Target, a DUF4258 domain-containing protein from Thermoprotei: MNNFSGEKSFWKIRVSKHAVHRMKERRISLEDIYDTINDPYMYFYDSWNDLYLAVNIRGYAVVYAFHGNIVEIVTVLGKREFEALLSKYGKSRYKHL

Starting design, a 63-residue minibinder: MEELIREARKILPIIRYLNREYARLTRLYGAGDTSVAPEIEATKQEGFSYLPQFRRVTGKLGQ

The predicted pose of the binder on its target:
Amino acid sequence: MNNFSGEKSFWKIRVSKHAVHRMKERRISLEDIYDTINDPYMYFYDSWNDLYLAVNIRGYAVVYAFHGNIVEIVTVLGKREFEALLSKYGKSRYKHL
Amino acid sequence: MEELIREARKILPIIRYLNREYARLTRLYGAGDTSVAPEIEATKQEGFSYLPQFRRVTGKLGQ
């Protein structure tokens, strides 16, 4: 059964409860999540936790994991928050793709 | 390590392109052009064919 209405990615997005809360705090919509994942300004792989970080031009990062063909949005990091993580853990953890 | 990053960087644009095509085609479908349905499915299947390769390459960066 084909259901193509409204989707902006060939994988399914699932948003964790924590990520929903962070999105509300930051006024980030699901559309913003899709736009960021599909066309990030910068893109990192977290080699410690097997997570992907898509950074948008406003500087916040969408943090997600793959579960087969499902993408789970784990959290959203603010600009200062993400920059602090990069500064603290650097290239040993975050691989710039 | 540098070779793995280079491999991931080759695959990533392909996945991004396929996602953009998927978004474009699904927008056309939602607007009434149902003739694009086979193209939507083909784009999805091609994207799924690259995901395991991308995941293998990035997974090796964690080792």
């Amino acid at each position: 059964m084909n259901n193509f209405s409204g989707e902006k990615s060939f994988w399914k997005i699932r948003v964790s409860k924590h990520a929903v809360h962070r999105m509300k705090e930051r006024r980030i919509s699901l559309e913003d999540i899709y736009d960021t994942i599909n066309d990030p300004y910068m893109y990192f792989y977290d080699s410690w936790n097997d997570l992907y970080l898509a950074v948008n031009i406003r500087g916040y990062a969408v943090v997600y994991a793959f579960h087969g063909n499902i993408v789970e949005i784990v959290t959203v990091l603010g600009k200062r928050e993400f920059e602090a993580l990069l500064s603290k853990y650097g290239k040993s953890r975050y691989k710039h793709l | 390590m540098e070779e793995l990053i280079r491999e991931a960087r080759k695959i990533l644009p392909i996945i991004r392109y396929l996602n953009r095509e998927y978004a474009r085609l699904t927008r056309l479908y939602g607007a009434g052009d149902t003739s694009v349905a086979p193209e939507i499915e083909a784009t999805k299947q091609e994207g799924f064919s690259y995901l395991p390769q991308f995941r293998r390459v990035t997974g090796k960066l964690g080792q």

The binder lays two helices across a site rich in aromatic side chains. The target's loops supply Phe4, Phe10 and Trp11, and its strands supply Tyr43, Tyr45, Tyr52 and Phe66. Charged residues such as Glu7, Asp50 and Lys95 lie among them.

Every structure and binding outcome here comes from computation, with no experiment behind it. All mutations are in the binder, and each mutant is built on and compared with the best design so far.

## Mutant 1: positions 12 and 51

What does Leu12Arg/Leu51His, one change in each helix, do?

Result: Computed binding goes down sharply, and the starting design stays. Binder Leu12 rests on the target's Tyr43, and Leu51 on its Trp11 and Phe66. The mutant cannot be placed reliably on the target. Polar replacements may suit these aromatic surfaces poorly, but either mutation could be responsible.

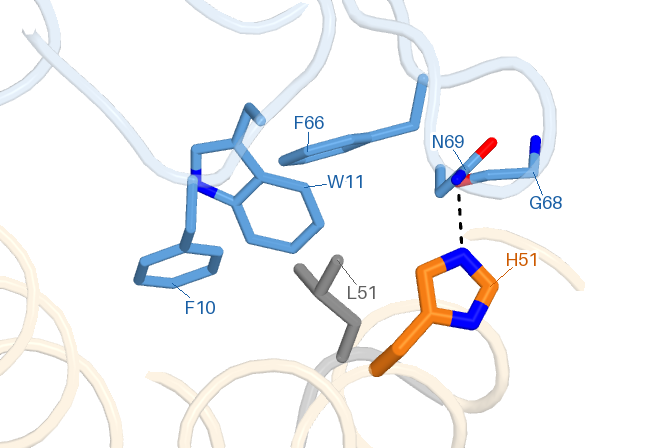
Leu51His near the target's Trp11 and Phe66, with the old side chain gray, the new one orange and target residues blue. Only one of the repeated predictions is pictured each time, with dashes for its possible hydrogen bonds; only those that persist from model to model count as bonds in the text.

## Mutant 2: position 61

How does Leu61Asp, late in the second helix, fare?

Result: It is predicted to be highly damaging and is dropped. Leu61 lies against the target's Tyr45 and Lys95, and with aspartate no dependable binding arrangement emerges. A negative charge near lysine might look attractive, but this spot probably needs a nonpolar side chain to cover the tyrosine ring.

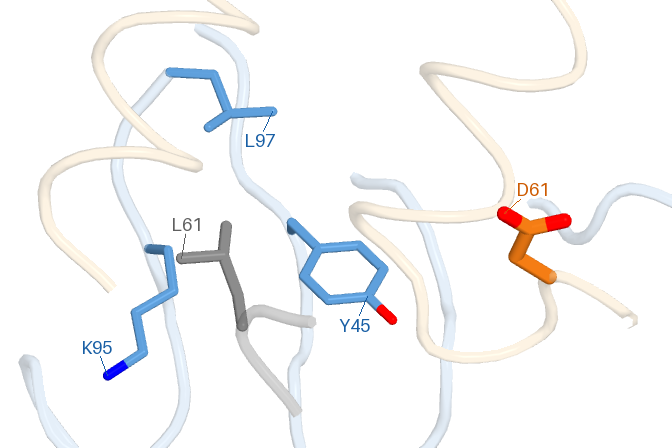
Leu61Asp laid onto the earlier design's pose, beside the target's Tyr45, Lys95 and Leu97.

## Mutant 3: position 1

What happens with Met1Asp at the binder's N-terminus?

Result: Computed binding goes up by a large margin, making this the best design so far. Methionine only grazes the target's Lys95, whereas aspartate forms a salt bridge with it. Here the charge probably helps because it reaches the lysine without sacrificing any substantial packing.

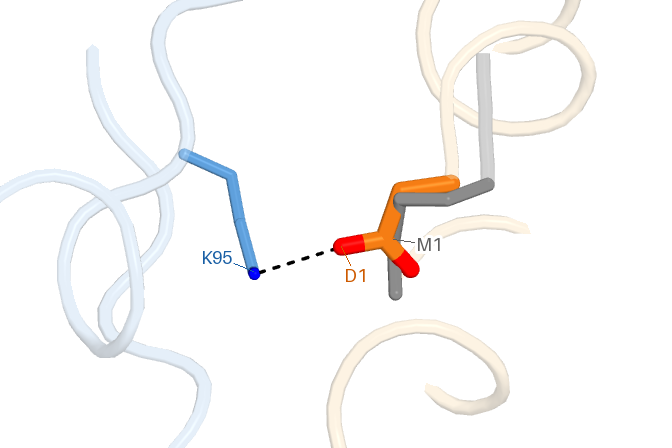
Met1Asp beside the target's Lys95.

## Mutant 4: positions 18 and 19

What comes of Leu18Ser/Asn19Gln in the first helix?

Result: The pair is predicted to be advantageous, and both mutations are carried forward with Asp1. Ser18 settles against the target's Phe10, which leucine only brushed. Asn19 hydrogen-bonded to the target's Ser9 and Phe10 backbone; the longer Gln19 instead bonds to its Asn38 and lies against Phe10 and Trp11. Binder Leu51 also gains contact with Trp11. A closer fit around these rings may explain the gain, though neither mutation can be credited alone.

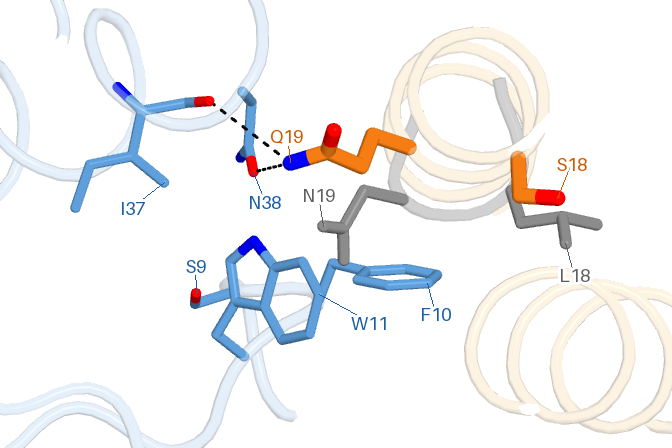
Leu18Ser/Asn19Gln with the target's Ser9, Phe10, Trp11 and Asn38.

## Mutant 5: positions 12 and 26

Does Leu12Met/Thr26Tyr, also in the first helix, change the picture?

Result: Computed binding holds about steady, so the pair is not adopted. Met12 meets the target's Tyr43 as leucine did. Tyr26 keeps threonine's contact with the target's Phe4 and extends to Glu7 and Lys8, but the added surface brings no net gain.

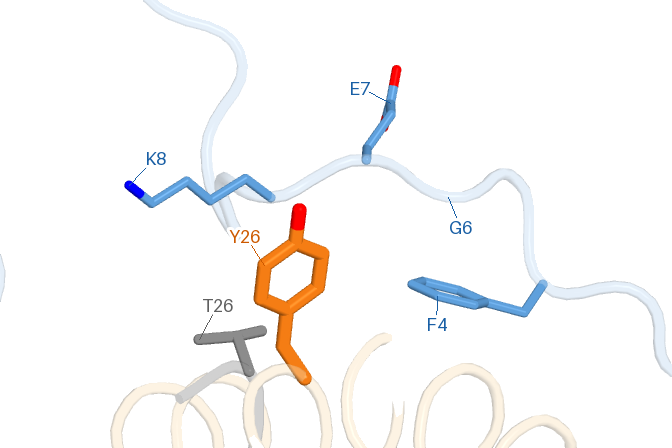
Thr26Tyr near the target's Phe4, Glu7 and Lys8.

## Mutant 6: position 9

What is the effect of Arg9Gln in the first helix?

Result: It is predicted to be tolerated, and Arg9 stays. Glutamine still touches the target's Leu97 but loses arginine's hydrogen bond to the His96 backbone. That bond and the positive charge both appear dispensable.

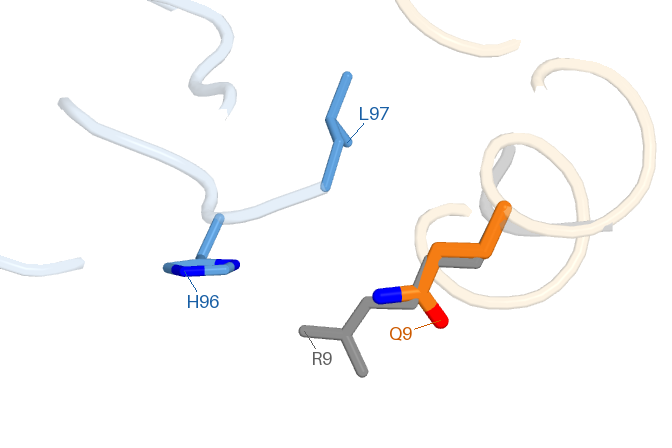
Arg9Gln beside the target's His96 and Leu97.

## Mutant 7: positions 1 and 61

How does Asp1Met/Leu61Met compare?

Result: Computed binding hardly moves, and the best design so far is unchanged. Met1 trades the salt bridge for packing against the target's Lys95. Met61 preserves leucine's contacts with the target's Tyr45 and Lys95 and adds Leu97, consistent with a nonpolar preference there.

Given Asp1's earlier gain, this is surprising. Met61 may compensate, or the salt bridge may matter less with Ser18 and Gln19 present.

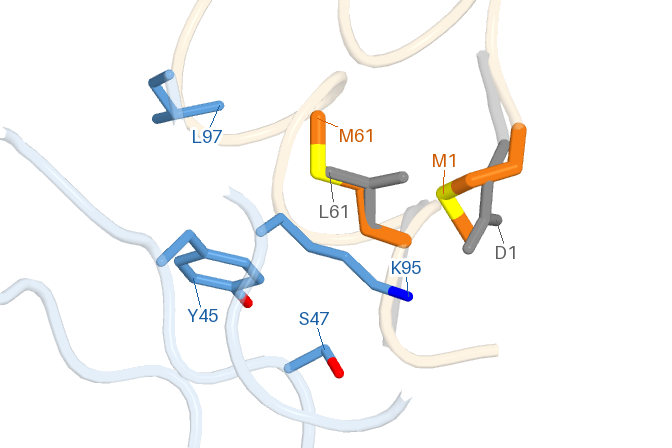
Asp1Met/Leu61Met with the target's Tyr45, Lys95 and Leu97.

## Mutant 8: positions 19 and 55

What follows from Gln19Arg/Arg55Asn, one mutation per helix?

Result: The combination is predicted to be severely damaging and is discarded. Binder Arg55 forms a salt bridge with the target's Asp50, hydrogen-bonds to Tyr52 and lies against Tyr52 and Phe66. Asparagine lacks that reach and charge, while Arg19 may crowd glutamine's place by the target's Trp11 and Asn38. With no trustworthy model of the complex, both explanations stay open.

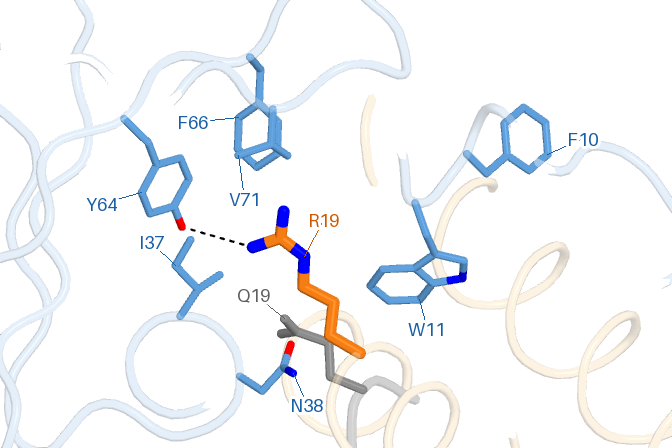
Gln19Arg near the target's Phe10, Trp11 and Asn38.

## Mutant 9: positions 5 and 59

Where does Ile5Ser/Gly59Met lead?

Result: Computed binding goes down steeply, and neither mutation is kept. Ile5 leans on the target's Lys95, whereas serine finds no stable contact. Met59, in the second helix, only skims the target's Tyr45 and Asp50. Binder Thr26 and Tyr29 also lose the target's Phe4, and Leu61 loses Tyr45, suggesting that the whole binder shifts.

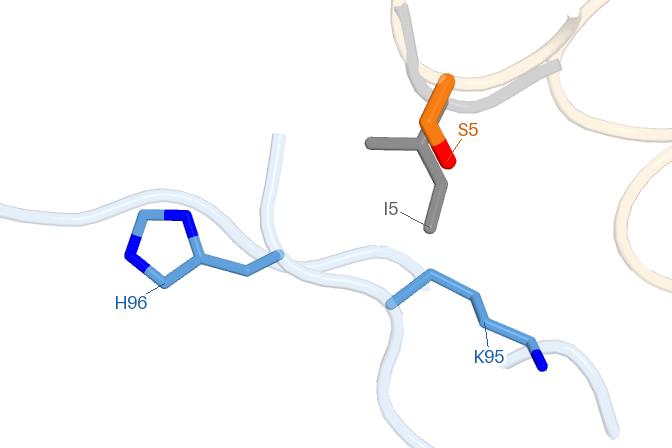
Ile5Ser near the target's Lys95 and His96.

## Mutant 10: position 62

What does Gly62Ser do near the C-terminus?

Result: The mutation is predicted to be tolerated but is not retained. Glycine has only glancing contact with the target's Tyr45 and Ser47. Serine hydrogen-bonds to the Ser47 backbone, and binder Gln63 gains bonds to the backbones of target Ser47 and Ser92. Such peripheral bonds may do little more than replace bonds to water.

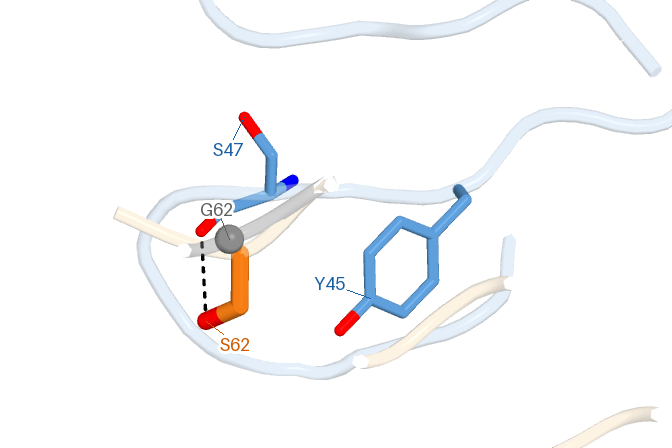
Gly62Ser beside the target's Tyr45 and Ser47.

## Mutant 11: positions 15 and 22

How does the first helix take Ile15Thr/Tyr22Phe?

Result: Computed binding goes down a long way, so both original residues stay. Ile15 sits against the target's Trp11, and Tyr22 against its Ser9 and Phe10. The mutant's position on the target is uncertain. Threonine offers less nonpolar surface and favors helices less, while phenylalanine removes a hydroxyl; either change could matter.

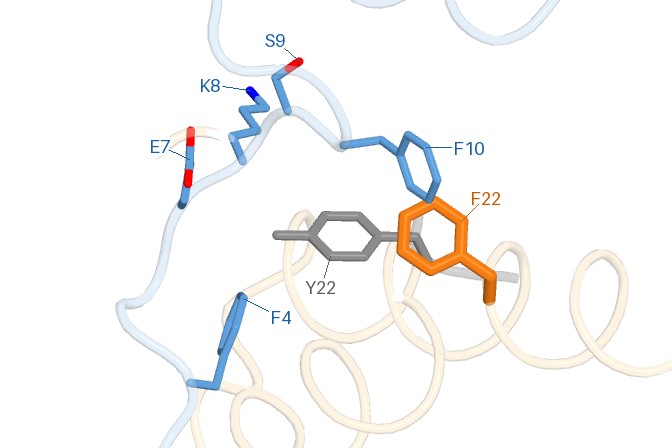
Tyr22Phe laid onto the earlier design's pose, near the target's Glu7, Ser9 and Phe10.

## Mutant 12: positions 12 and 48

What about Leu12Asn/Phe48Trp, spanning both helices?

Result: Computed binding is essentially level, and the pair is set aside. Asn12 still touches the target's Tyr43, so this position does not seem to require a hydrophobic residue. Trp48 keeps phenylalanine's contacts with the target's Phe10, Trp11 and Asn69 and adds a hydrogen bond to the Phe10 backbone. There appears to be room for the larger ring.

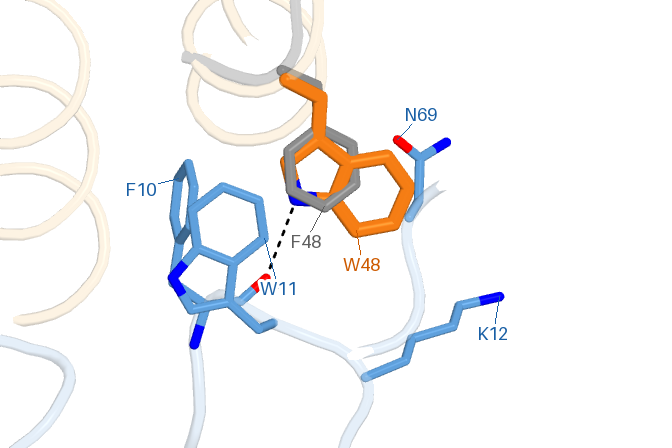
Phe48Trp with the target's Phe10, Trp11 and Asn69.

## Mutant 13: position 44

What happens with Lys44Met in the second helix?

Result: It is predicted to be damaging, and Lys44 stays. Lysine pairs with the target's Glu7 while lying against Phe10; methionine touches Lys8 instead. Binder Ser18, Gln19 and Thr26 also lose their links to target Phe10, Asn38 and Phe4, respectively. The salt bridge may help position the target's N-terminal loop.

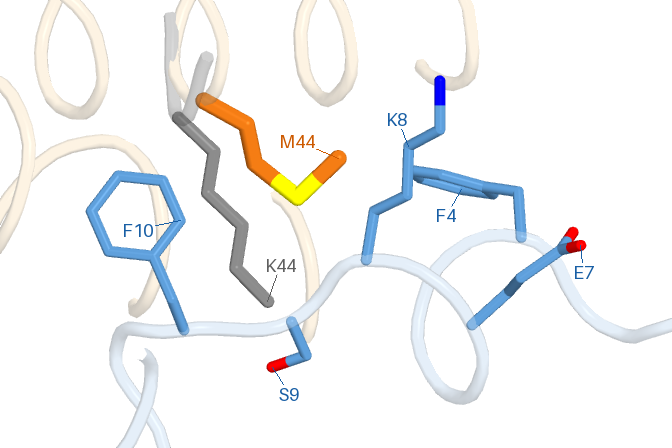
Lys44Met near the target's Glu7, Lys8 and Phe10.

## Mutant 14: position 22

How does Tyr22Arg fare?

Result: Computed binding goes down heavily, and the mutant is dropped. Arginine retains tyrosine's contacts with the target's Ser9 and Phe10, reaches Glu7 and hydrogen-bonds to the Ser9 backbone. Binder Arg20 even gains a salt bridge to target Asp39.

However, binder Ser18, Thr26 and Phe48 lose their packing on target Phe10, Phe4 and Trp11, respectively. Tyrosine probably supports a fit that the new polar contacts cannot replace.

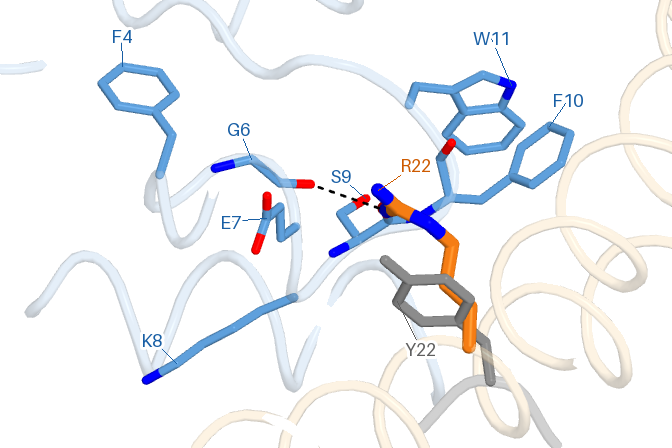
Tyr22Arg with the target's Glu7, Ser9 and Phe10.

## Mutant 15: positions 26 and 59

What is the effect of Thr26Tyr/Gly59Arg?

Result: The pair is predicted to be tolerated, leaving the best design so far in place. Tyr26 again spreads from the target's Phe4 to Glu7 and Lys8, while Arg59 only brushes its Tyr45 and Asp50. A long side chain evidently can fit at 59, which points toward Ile5Ser as the trouble in mutant 9 without proving it.

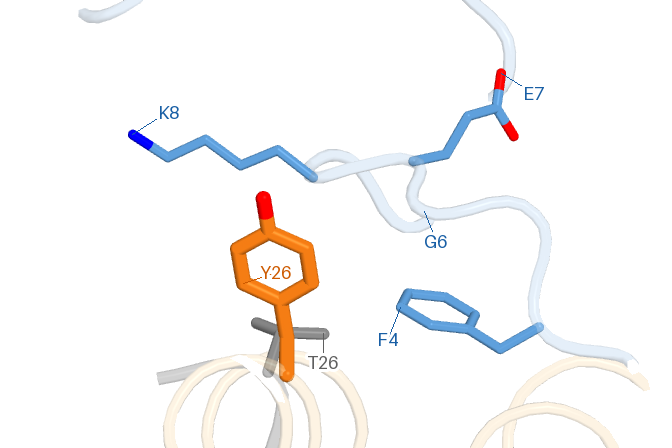
Thr26Tyr beside the target's Phe4, Glu7 and Lys8.

## Mutant 16: position 29

What does Tyr29Phe do late in the first helix?

Result: Computed binding stays about the same, and Tyr29 remains. Both rings rest on the target's Phe4, so the hydroxyl seems to contribute little here.

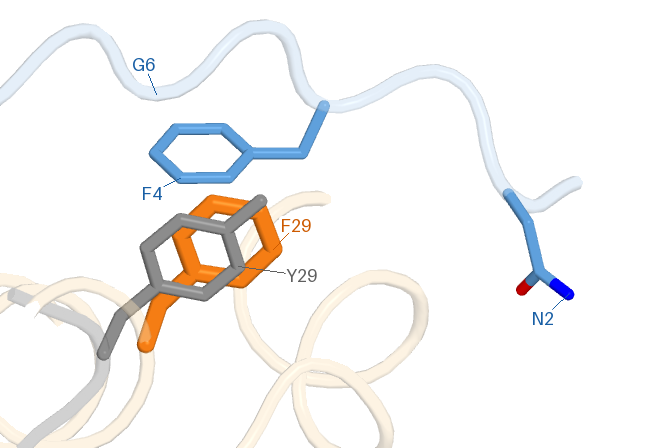
Tyr29Phe near the target's Phe4.

## Mutant 17: position 55

What comes of Arg55Gly in the second helix?

Result: It is predicted to be very damaging and is not kept. Glycine removes the side chain that engages the target's Asp50, Tyr52 and Phe66, and no convincing complex is found. It may also weaken the helix. Together with mutant 8, this suggests that arginine's length and charge are important here.

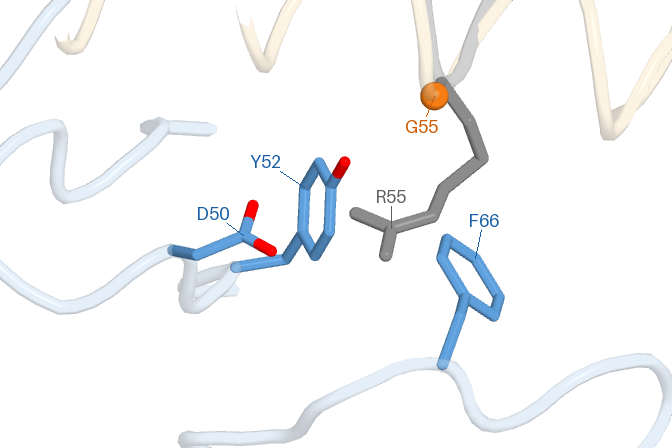
Arg55Gly with the target's Asp50, Tyr52 and Phe66.

## Mutant 18: position 47

How does Gly47Met in the second helix compare?

Result: Computed binding goes down, so Gly47 stays. Glycine scarcely meets the target's Phe10, while methionine presses against both Phe10 and Trp11. Yet binder Ile15, Ser18 and Thr26 lose contact with target Trp11, Phe10 and Phe4, respectively. The extra bulk probably pushes the first helix away from these rings.

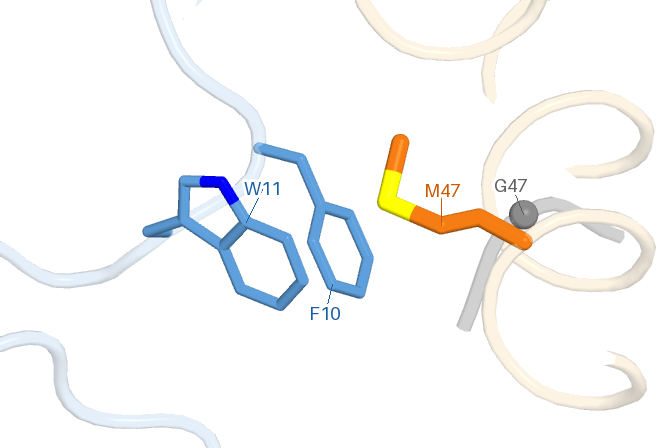
Gly47Met beside the target's Phe10 and Trp11.

## Mutant 19: position 41

What happens with Glu41Gln in the second helix?

Result: It is predicted to be tolerated, with no gain to carry forward. Glutamate only grazes the target's Asn3, and glutamine makes no lasting contact. The charge appears unimportant at this edge of the site.

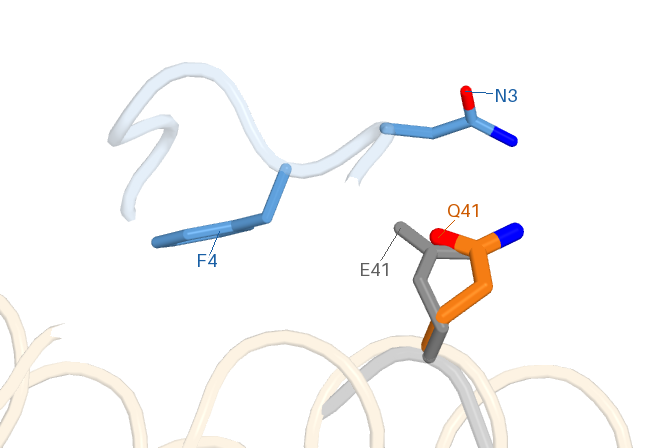
Glu41Gln near the target's Asn3 and Phe4.

## What this target wants

The best design overall is mutant 4, carrying Met1Asp/Leu18Ser/Asn19Gln. Its computed binding is far above the starting design's, and its interface is modelled with confidence.

Final sequence: DEELIREARKILPIIRYSQREYARLTRLYGAGDTSVAPEIEATKQEGFSYLPQFRRVTGKLGQ

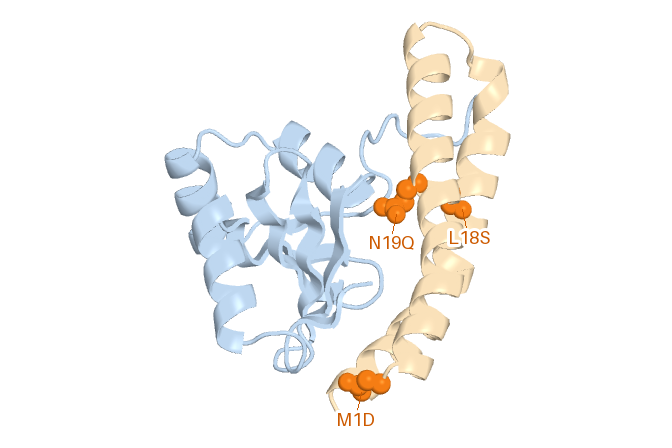
The final complex, with the target pale blue, the binder pale orange and side chains that differ from the start as orange spheres.

The predictions favor a close fit around the target's Phe10 and Trp11. On the binder, that means tyrosine at 22, a large aromatic at 48, the Ser18/Gln19 pair and room left by Gly47. Nonpolar Ile15 and Leu51 are also worth keeping, although the evidence comes only from double mutants.

They also favor long, positive binder side chains at 44 and 55: lysine for the target's Glu7, and arginine for its Asp50 and Tyr52. Around the target's Tyr45 and Lys95, the preference is for leucine or methionine at binder position 61, and probably isoleucine at 5. Asp1 brings a large predicted gain, though a later mutant does as well without it. Binder positions 9, 12, 26, 29, 41, 59 and 62 each accept at least one alternative.

The changes to avoid, by these predictions, are aspartate at 61, a short residue at 55, arginine at 22, loss of the charge at 44 and added bulk at 47. New contacts alone are a poor guide, especially when they come at the cost of packing on the target's Phe4, Phe10 and Trp11.